# Fitting a helical minibinder to an rRNA adenine methyltransferase

A tryptophan on a beta strand, offering its broad indole ring to whatever lay against it, was the landmark of this site. It belonged to our target, an rRNA adenine methyltransferase from a Chloroflexota bacterium, and facing it was a 75-residue minibinder.

The target sequence: MWAPYQATTYRAALAMLQAGWHVLDIGAGDLRFARQAAALGCRVTAVEIQPGLAAGPPQGVTVIAADAREWPFPPGIDAAVLLMRHCAFYPLVVRKLRQGGCPRLITNARWGLHVECVPLGPGEPFGAVSIGWWACVRCGEAGFQPGDPDALTASVMEHVSNVEGCPACSS

The starting binder: NFMEEIKEELEKEFKEVLKELKEKASGKDENLVKTLDKIEEQMFVVFNEKENFTEEDADKVEDMIEALEKLKKRL

Predicted complex (target, then binder):
Amino acid sequence: MWAPYQATTYRAALAMLQAGWHVLDIGAGDLRFARQAAALGCRVTAVEIQPGLAAGPPQGVTVIAADAREWPFPPGIDAAVLLMRHCAFYPLVVRKLRQGGCPRLITNARWGLHVECVPLGPGEPFGAVSIGWWACVRCGEAGFQPGDPDALTASVMEHVSNVEGCPACSS
Amino acid sequence: NFMEEIKEELEKEFKEVLKELKEKASGKDENLVKTLDKIEEQMFVVFNEKENFTEEDADKVEDMIEALEKLKKRL
């Protein structure tokens, strides 16, 4: 059953994938997203604690019935996908992906409805953000940094700084 | 239509959080007031001049409102 906001979420996340990528789908549910990612030419590992009773996995999808908090992530992940709004274990996911060298996380866990591609390399120091929207790579906290109003261009308004050492992490 | 109703409600919510922030900042942090004026000015284009207000635009506006609400609570 398709709903407008769910379809928008999947569409935005799928647009960030490239054919040939090994994709880790965290909390894959009924595999609706994983199936679409595989149809784009991705090799998908879908992790779900309670996978459905549907017929076997779709072509291109490997299903792991596991708790993503405890299951070790495989090497060679090109993109991880975490589409769980306000996911409480987001910091754990980021730590595990960074340990495995995954370069990016496609997620809406830092923003309630907004899907983004988070580069998992080191974030900018929070203190270097002079003005604009920011989101913490490590903990997923997000906010707006006020500053010089003359610096708030349209480009700055549209940009989200990926930071390390945000106020929530540093306190 | 459906997206127009969402846009109208989001614009209303967006203006309200900016109004509340400006009230808290006025007389105390005039750079913040000017910054909020600039945010409102740029978002006027999104609400009133953009050809298509999409579901993605709505999602981004909702996330902006939430970020500004957090800023308001810290003042």
């Amino acid at each position: 059953m398709w709903a407008p906001y769910q379809a928008t979420t999947y569409r935005a996340a799928l647009a960030m994938l490239q054919a040939g990528w090994h994709v880790l789908d965290i909390g894959a549910g009924d595999l609706r997203f994983a199936r679409q990612a595989a149809a784009l030419g991705c090799r998908v590992t879908a992790v779900e604690i309670q996978p459905g009773l549907a017929a076997g996995p779709p072509q291109g999808v490997t299903v792991i019935a596991a708790d993503a908090r405890e299951w070790p992530f495989p090497p060679g992940i090109d993109a991880a996908v975490l589409l769980m709004r306000h996911c409480a274990f987001y910091p754990l996911v980021v730590r595990k992906l960074r340990q495995g060298g995954c370069p990016r996380l496609i997620t809406n866990a830092r923003w309630g409805l907004h899907v983004e591609c988070v580069p998992l390399g080191p974030g900018e120091p929070f203190g270097a953000v002079s003005i604009g929207w920011w989101a913490c790579v490590r903990c997923g906290e997000a906010g707006f940094q006020p500053g010089d109003p003359d610096a708030l261009t349209a480009s700055v308004m549209e940009h989200v700084s990926n930071v390390e050492g945000c106020p929530a992490c540093s306190s | 239509n459906f997206m127009e109703e969402i846009k109208e409600e989001l614009e209303k919510e967006f203006k309200e959080v900016l109004k509340e922030l400006k009230e808290k900042a006025s007389g105390k942090d005039e750079n913040l007031v000017k910054t909020l004026d600039k945010i409102e000015e740029q978002m006027f284009v999104v609400f009133n001049e953009k050809e298509n207000f999409t579901e993605e635009d709505a999602d981004k506006v909702e996330d902006m409102i939430e970020a500004l609400e957090k800023l308001k609570k810290r003042l």

Every structure and every effect on binding here came from computation, with no experiment behind it.

That tryptophan was the target's W133. The binder's third helix lay across it and along the target loop from W111 to H114. The second helix covered the target's stretch from F144 to M157. Each candidate was made from the best design so far, which I'll call the parent. Try guessing the outcomes as we go.

## Around W133 and the proline-bearing rim

We began with M64R in helix 3, where the methionine rested against the target's W133 and M157. Computed binding went down sharply. The binder took a different pose, with the arginine hydrogen-bonded to the target backbone at P149 and L152 and salt-bridged to D150. Most likely a charged group was unwelcome on the hydrophobic patch, and polar contacts elsewhere did not compensate.

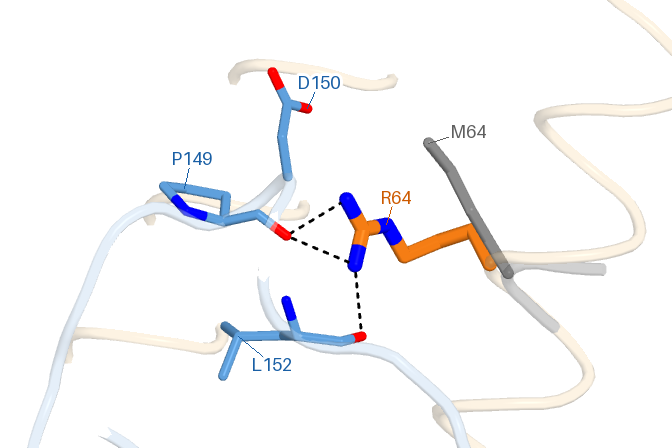
M64R near target P149, D150 and L152, with the old binder laid onto the new pose (old side chain gray, new one orange, target residues blue). Each close-up shows one of several predicted models, with close polar atoms joined by dashes; the text follows the consensus of the predictions, so the two can differ.

Next came K34Y/I39M/Q42A/L68F. In helix 2, K34 touched target P149, I39 sat against F144, L152 and M157, and Q42 hydrogen-bonded to the L152 backbone while contacting A154 and M157. In helix 3, L68 leaned on target W133. This was a far poorer predicted binder. It could not be placed reliably on the target, so the contacts offered no explanation, and no single edit could be blamed.

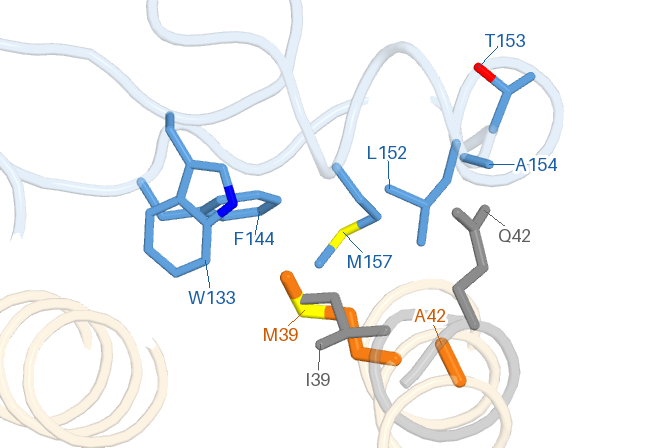
I39M and Q42A with target W133, F144, L152, A154 and M157.

T35Y replaced a helix 2 threonine that touched target F144 and hydrogen-bonded to the backbone of G147. The candidate badly underperformed in silico, and no dependable pose emerged. A plausible reading was that the helix ran too close to this target loop to leave room for an aromatic ring.

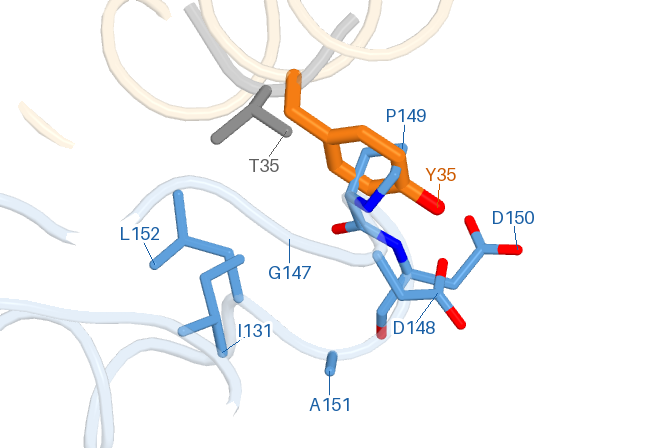
T35Y laid onto the earlier design's pose, beside target I131 and G147 through L152.

One position back, K34W put an indole in place of the lysine lying against target P149. The edit was predicted to be severely damaging. Again the binder's placement was uncertain, so I could only suspect that a bulky, rigid ring fitted this rim less easily than a flexible, charged chain.

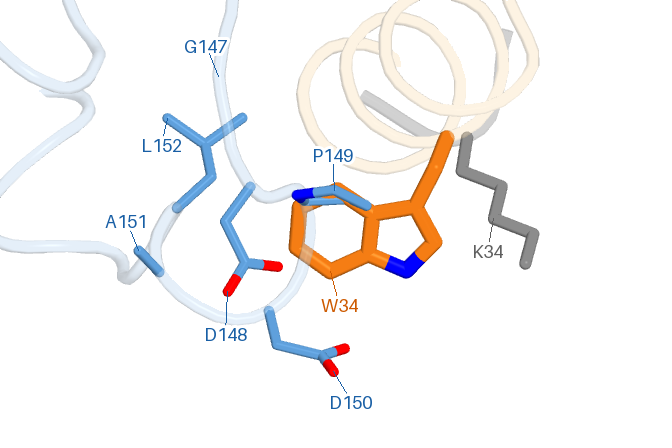
K34W laid onto the earlier design's pose, beside target G147 through L152.

M64G removed the side chain that reached the target's W133 and M157. Computed binding fell steeply. Glycine only grazed W133, and the binder's Q42 lost its hydrogen bond to the target's L152 backbone. Together with the arginine result, this suggested a need for hydrophobic bulk here, although glycine may also have loosened the helix. The starting design was still the parent.

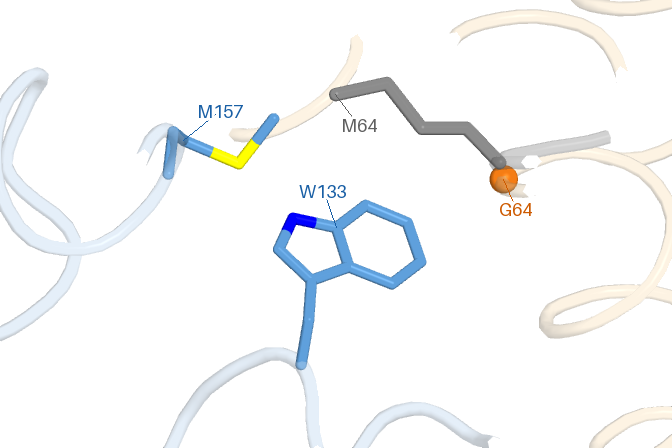
M64G with target W133 and M157.

## The L113 loop and the target's N-terminus

E62M changed a helix 3 glutamate that lay against target L113. This candidate outperformed the parent in silico and took its place. The methionine kept L113 and also reached the target's W2, while the binder's E55 picked up a contact with target Y5. A nonpolar chain was probably better company for leucine and tryptophan than a carboxylate.

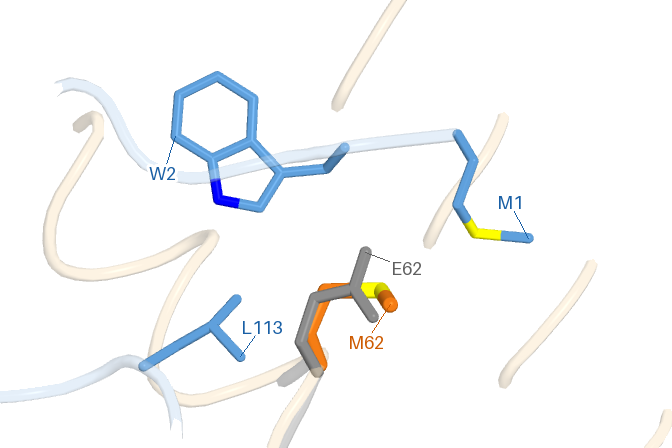
E62M with target M1, W2 and L113.

Onto that parent went E16Q/T35V/D59Y/A67V. E16, in helix 1, had no consistent partner, and T35 held target F144 and the G147 backbone. In helix 3, D59 hydrogen-bonded to target W2 and touched L113 and H114, while A67 sat on W133 and G143. Computed binding went up, and all four edits were carried forward.

The binder's Q16 still made no steady contact. Its V35 gave up the hydrogen bond and nestled against target F144, P146 and P149. Y59 bridged from the target's L113 and H114 to Y5 and T8, and V67 added target W111 and A142 to alanine's contacts. Fuller nonpolar packing was the likely benefit, but this candidate could not divide the credit.

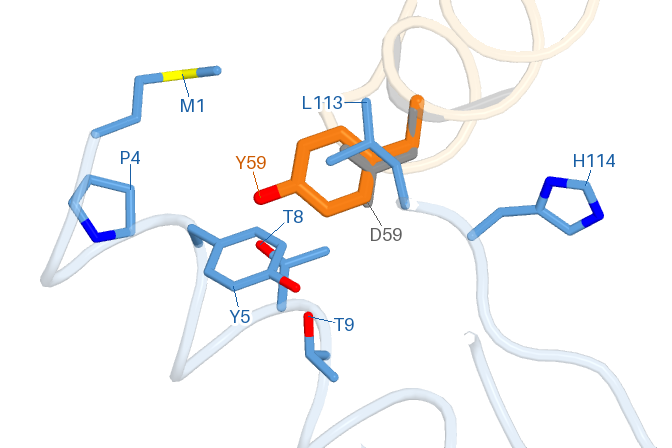
D59Y among target P4, Y5, T8, L113 and H114.

Y59F then took the hydroxyl off the ring spanning target Y5, T8, L113 and H114. The edit was predicted to be tolerated, without gain, so the parent kept tyrosine. Phenylalanine lost Y5 but held the other partners, which implied that the hydroxyl contributed little.

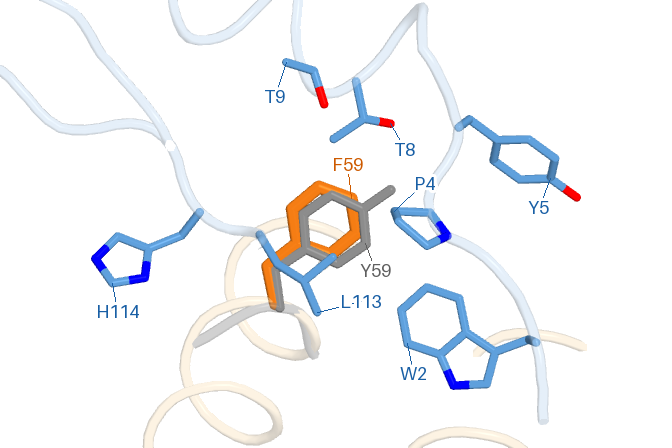
Y59F among target W2, Y5, T8, L113 and H114.

## Helix 2 along P149, L152 and M157

Q42Y replaced a glutamine that by now hydrogen-bonded to the target backbone at L152 and A154 and touched T153, A154 and M157. Computed binding hardly moved, and the parent stood. Tyrosine lay on target A154, M157 and E158 and hydrogen-bonded to E158, while the binder's M43 lost touch with target M157. Gains and losses seemed to cancel.

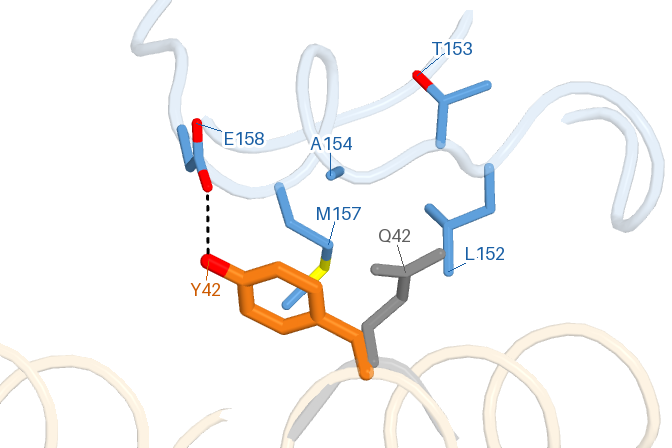
Q42Y with target L152, T153, A154, M157 and E158.

I39V trimmed a carbon from the isoleucine set among target F144, L152 and M157. The candidate performed on a par with the parent in silico and was not kept. Valine reached the same partners, so either branched hydrophobic residue apparently sufficed.

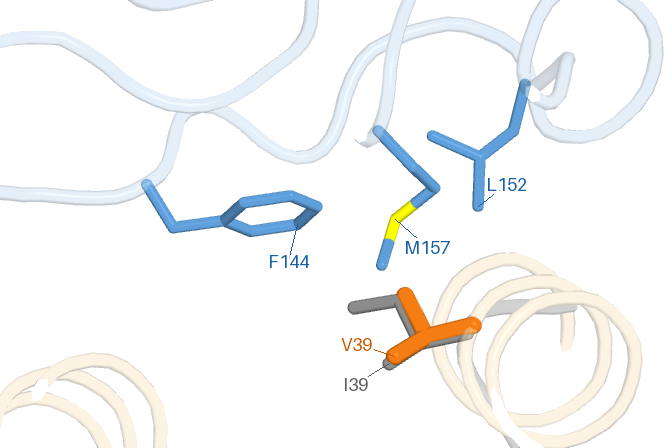
I39V against target F144, L152 and M157.

With K34R, the lysine on target P149 became arginine. The result was an equivalent predicted binder, and lysine stayed. Arginine still lay along the proline. Unlike tryptophan, it preserved a flexible stem and a charged tip, which may be what this edge suited.

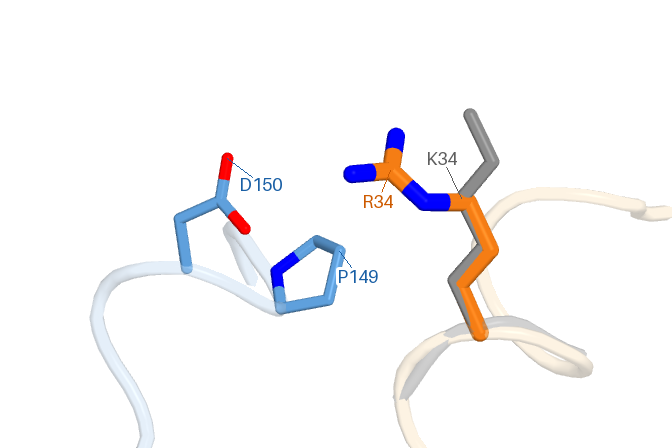
K34R beside target P149 and D150.

Q42L revisited the glutamine bonded to the target's L152 and A154 backbone. Computed binding stayed about level, leaving the parent unchanged. Leucine's side chain could form no hydrogen bonds, yet it covered target L152, T153, A154 and M157. As with tyrosine, covering that surface appeared able to stand in for the backbone bonds.

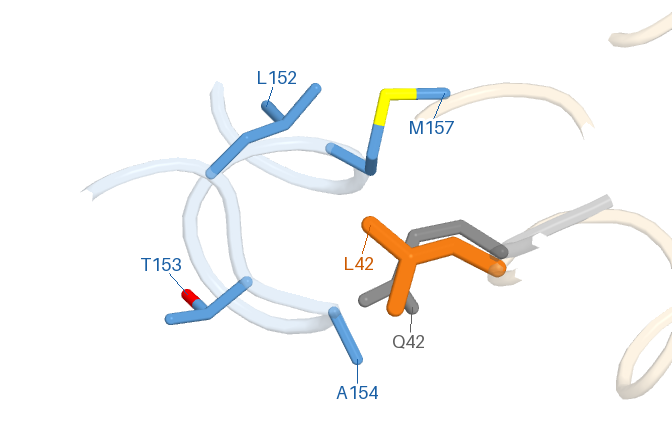
Q42L with target L152, T153, A154 and M157.

## Both helices, from H114 to the F144 patch

K60N shortened the helix 3 lysine resting on target H114. This made a poorer predicted binder, and the edit was dropped. Asparagine scarcely brushed the histidine. New contacts elsewhere, from binder Y59 to target P4 and binder M64 to target M157, did not make up the difference. Lysine's long aliphatic stem probably supplied the necessary reach.

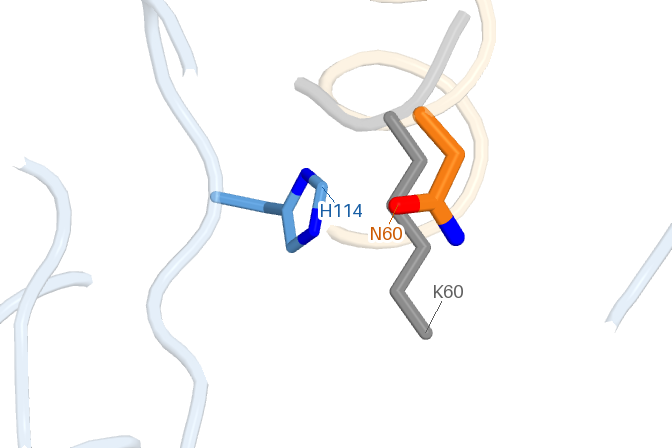
K60N beside target H114.

K34T/Q42I/E56R/M62T edited both helices. K34 lay on target P149, and Q42 held the patch from L152 to M157. In helix 3, E56 only skimmed target T8 and A12, and M62 contacted L113. Computed binding went down, so the parent remained.

The binder's T34 kept P149, I42 covered its patch without the hydrogen bonds, R56 found no steady partner, and T62 touched target M1 and L113. Their unedited neighbours suffered: E55 lost its hydrogen bond to target T8, K60 its packing against H114, and D63 its packing against L113. Helix 3 may have sat less snugly, though the edit responsible was not isolated.

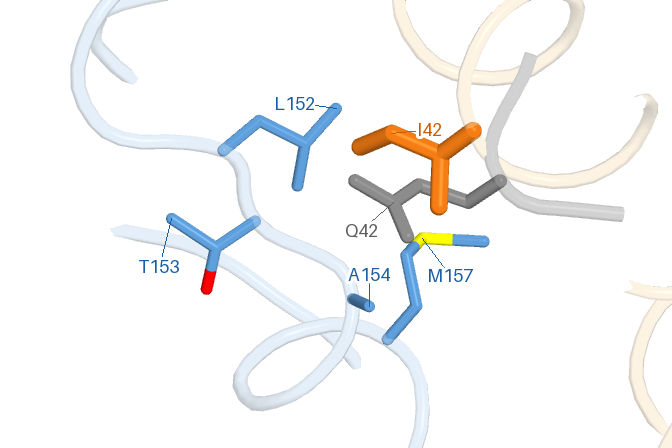
Q42I with target L152, T153, A154 and M157.

V35A cut back the valine lodged among target F144, P146 and P149. The edit was predicted to be damaging and was left behind. Alanine reached only P146, the binder's I39 lost target L152, and its Q42 lost the hydrogen bond to that residue's backbone. Recall tyrosine at this position: the space seemed to call for an intermediate size.

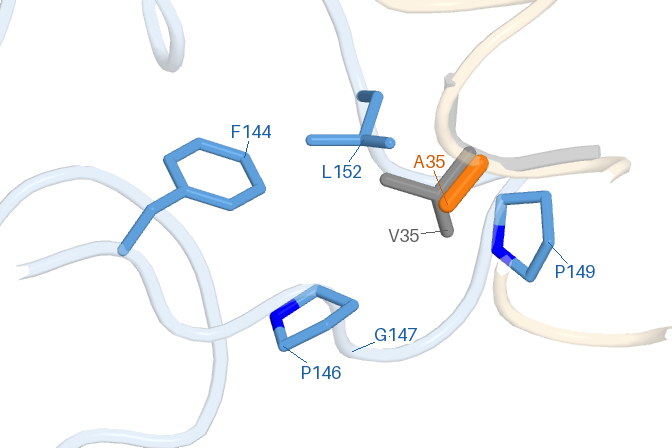
V35A with target F144, P146, G147, P149 and L152.

In V46M/E55V/Y59A/V67A, the helix 2 residue V46 had no regular target partner. E55 touched target P4 and T8 and hydrogen-bonded to T8, Y59 spanned target Y5, T8, L113 and H114, and V67 met target W111, W133, A142 and G143. The candidate underperformed the parent by a wide margin in silico.

The binder's M46 found no partner either, and V55 merely touched target T8. A59 retained only the target's L113 and H114, and A67 only W133. The binder's K70 also lost its hydrogen bond to the target's A142 backbone. Thinner contact along helix 3 was the likely cause, with each edit's share unknown.

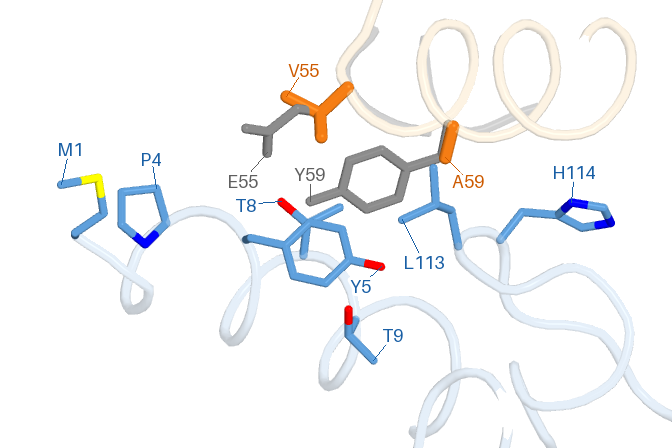
Y59A and E55V among target P4, Y5, T8, L113 and H114.

## The interface as a whole

The best design was therefore the one carrying E16Q/T35V/D59Y/E62M/A67V. It was a far better predicted binder than the start, with a confidently modelled interface.

Its sequence: NFMEEIKEELEKEFKQVLKELKEKASGKDENLVKVLDKIEEQMFVVFNEKENFTEEDAYKVMDMIEVLEKLKKRL

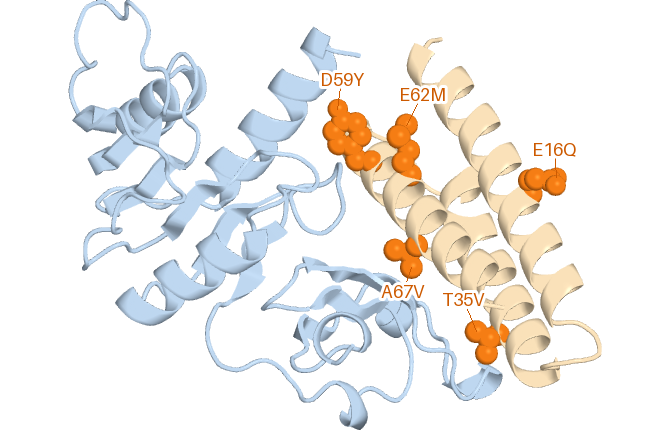
The whole final complex, with the target pale blue, the binder pale orange and the side chains that differ from the start as orange spheres.

So what did this target want? On the binder's helix 3, the predictions favored methionine at 64 against target W133, methionine at 62 against L113, and a long side chain at 60 to reach H114. They also favored an aromatic ring at 59 and valine at 67, though the evidence for those came from combined edits. The binder's E55, D63 and K70 supplied polar links to target T8, H114 and E141 respectively, but none was tested alone.

On helix 2, the predictions favored a small branched residue at 35 and isoleucine or valine at 39, both against target F144. Binder position 42 accepted glutamine, tyrosine or leucine, and 34 accepted lysine or arginine. They argued against large aromatics at 34 and 35, alanine at 35, arginine or glycine at 64, a shorter residue at 60, and paring back 55, 59 and 67 together.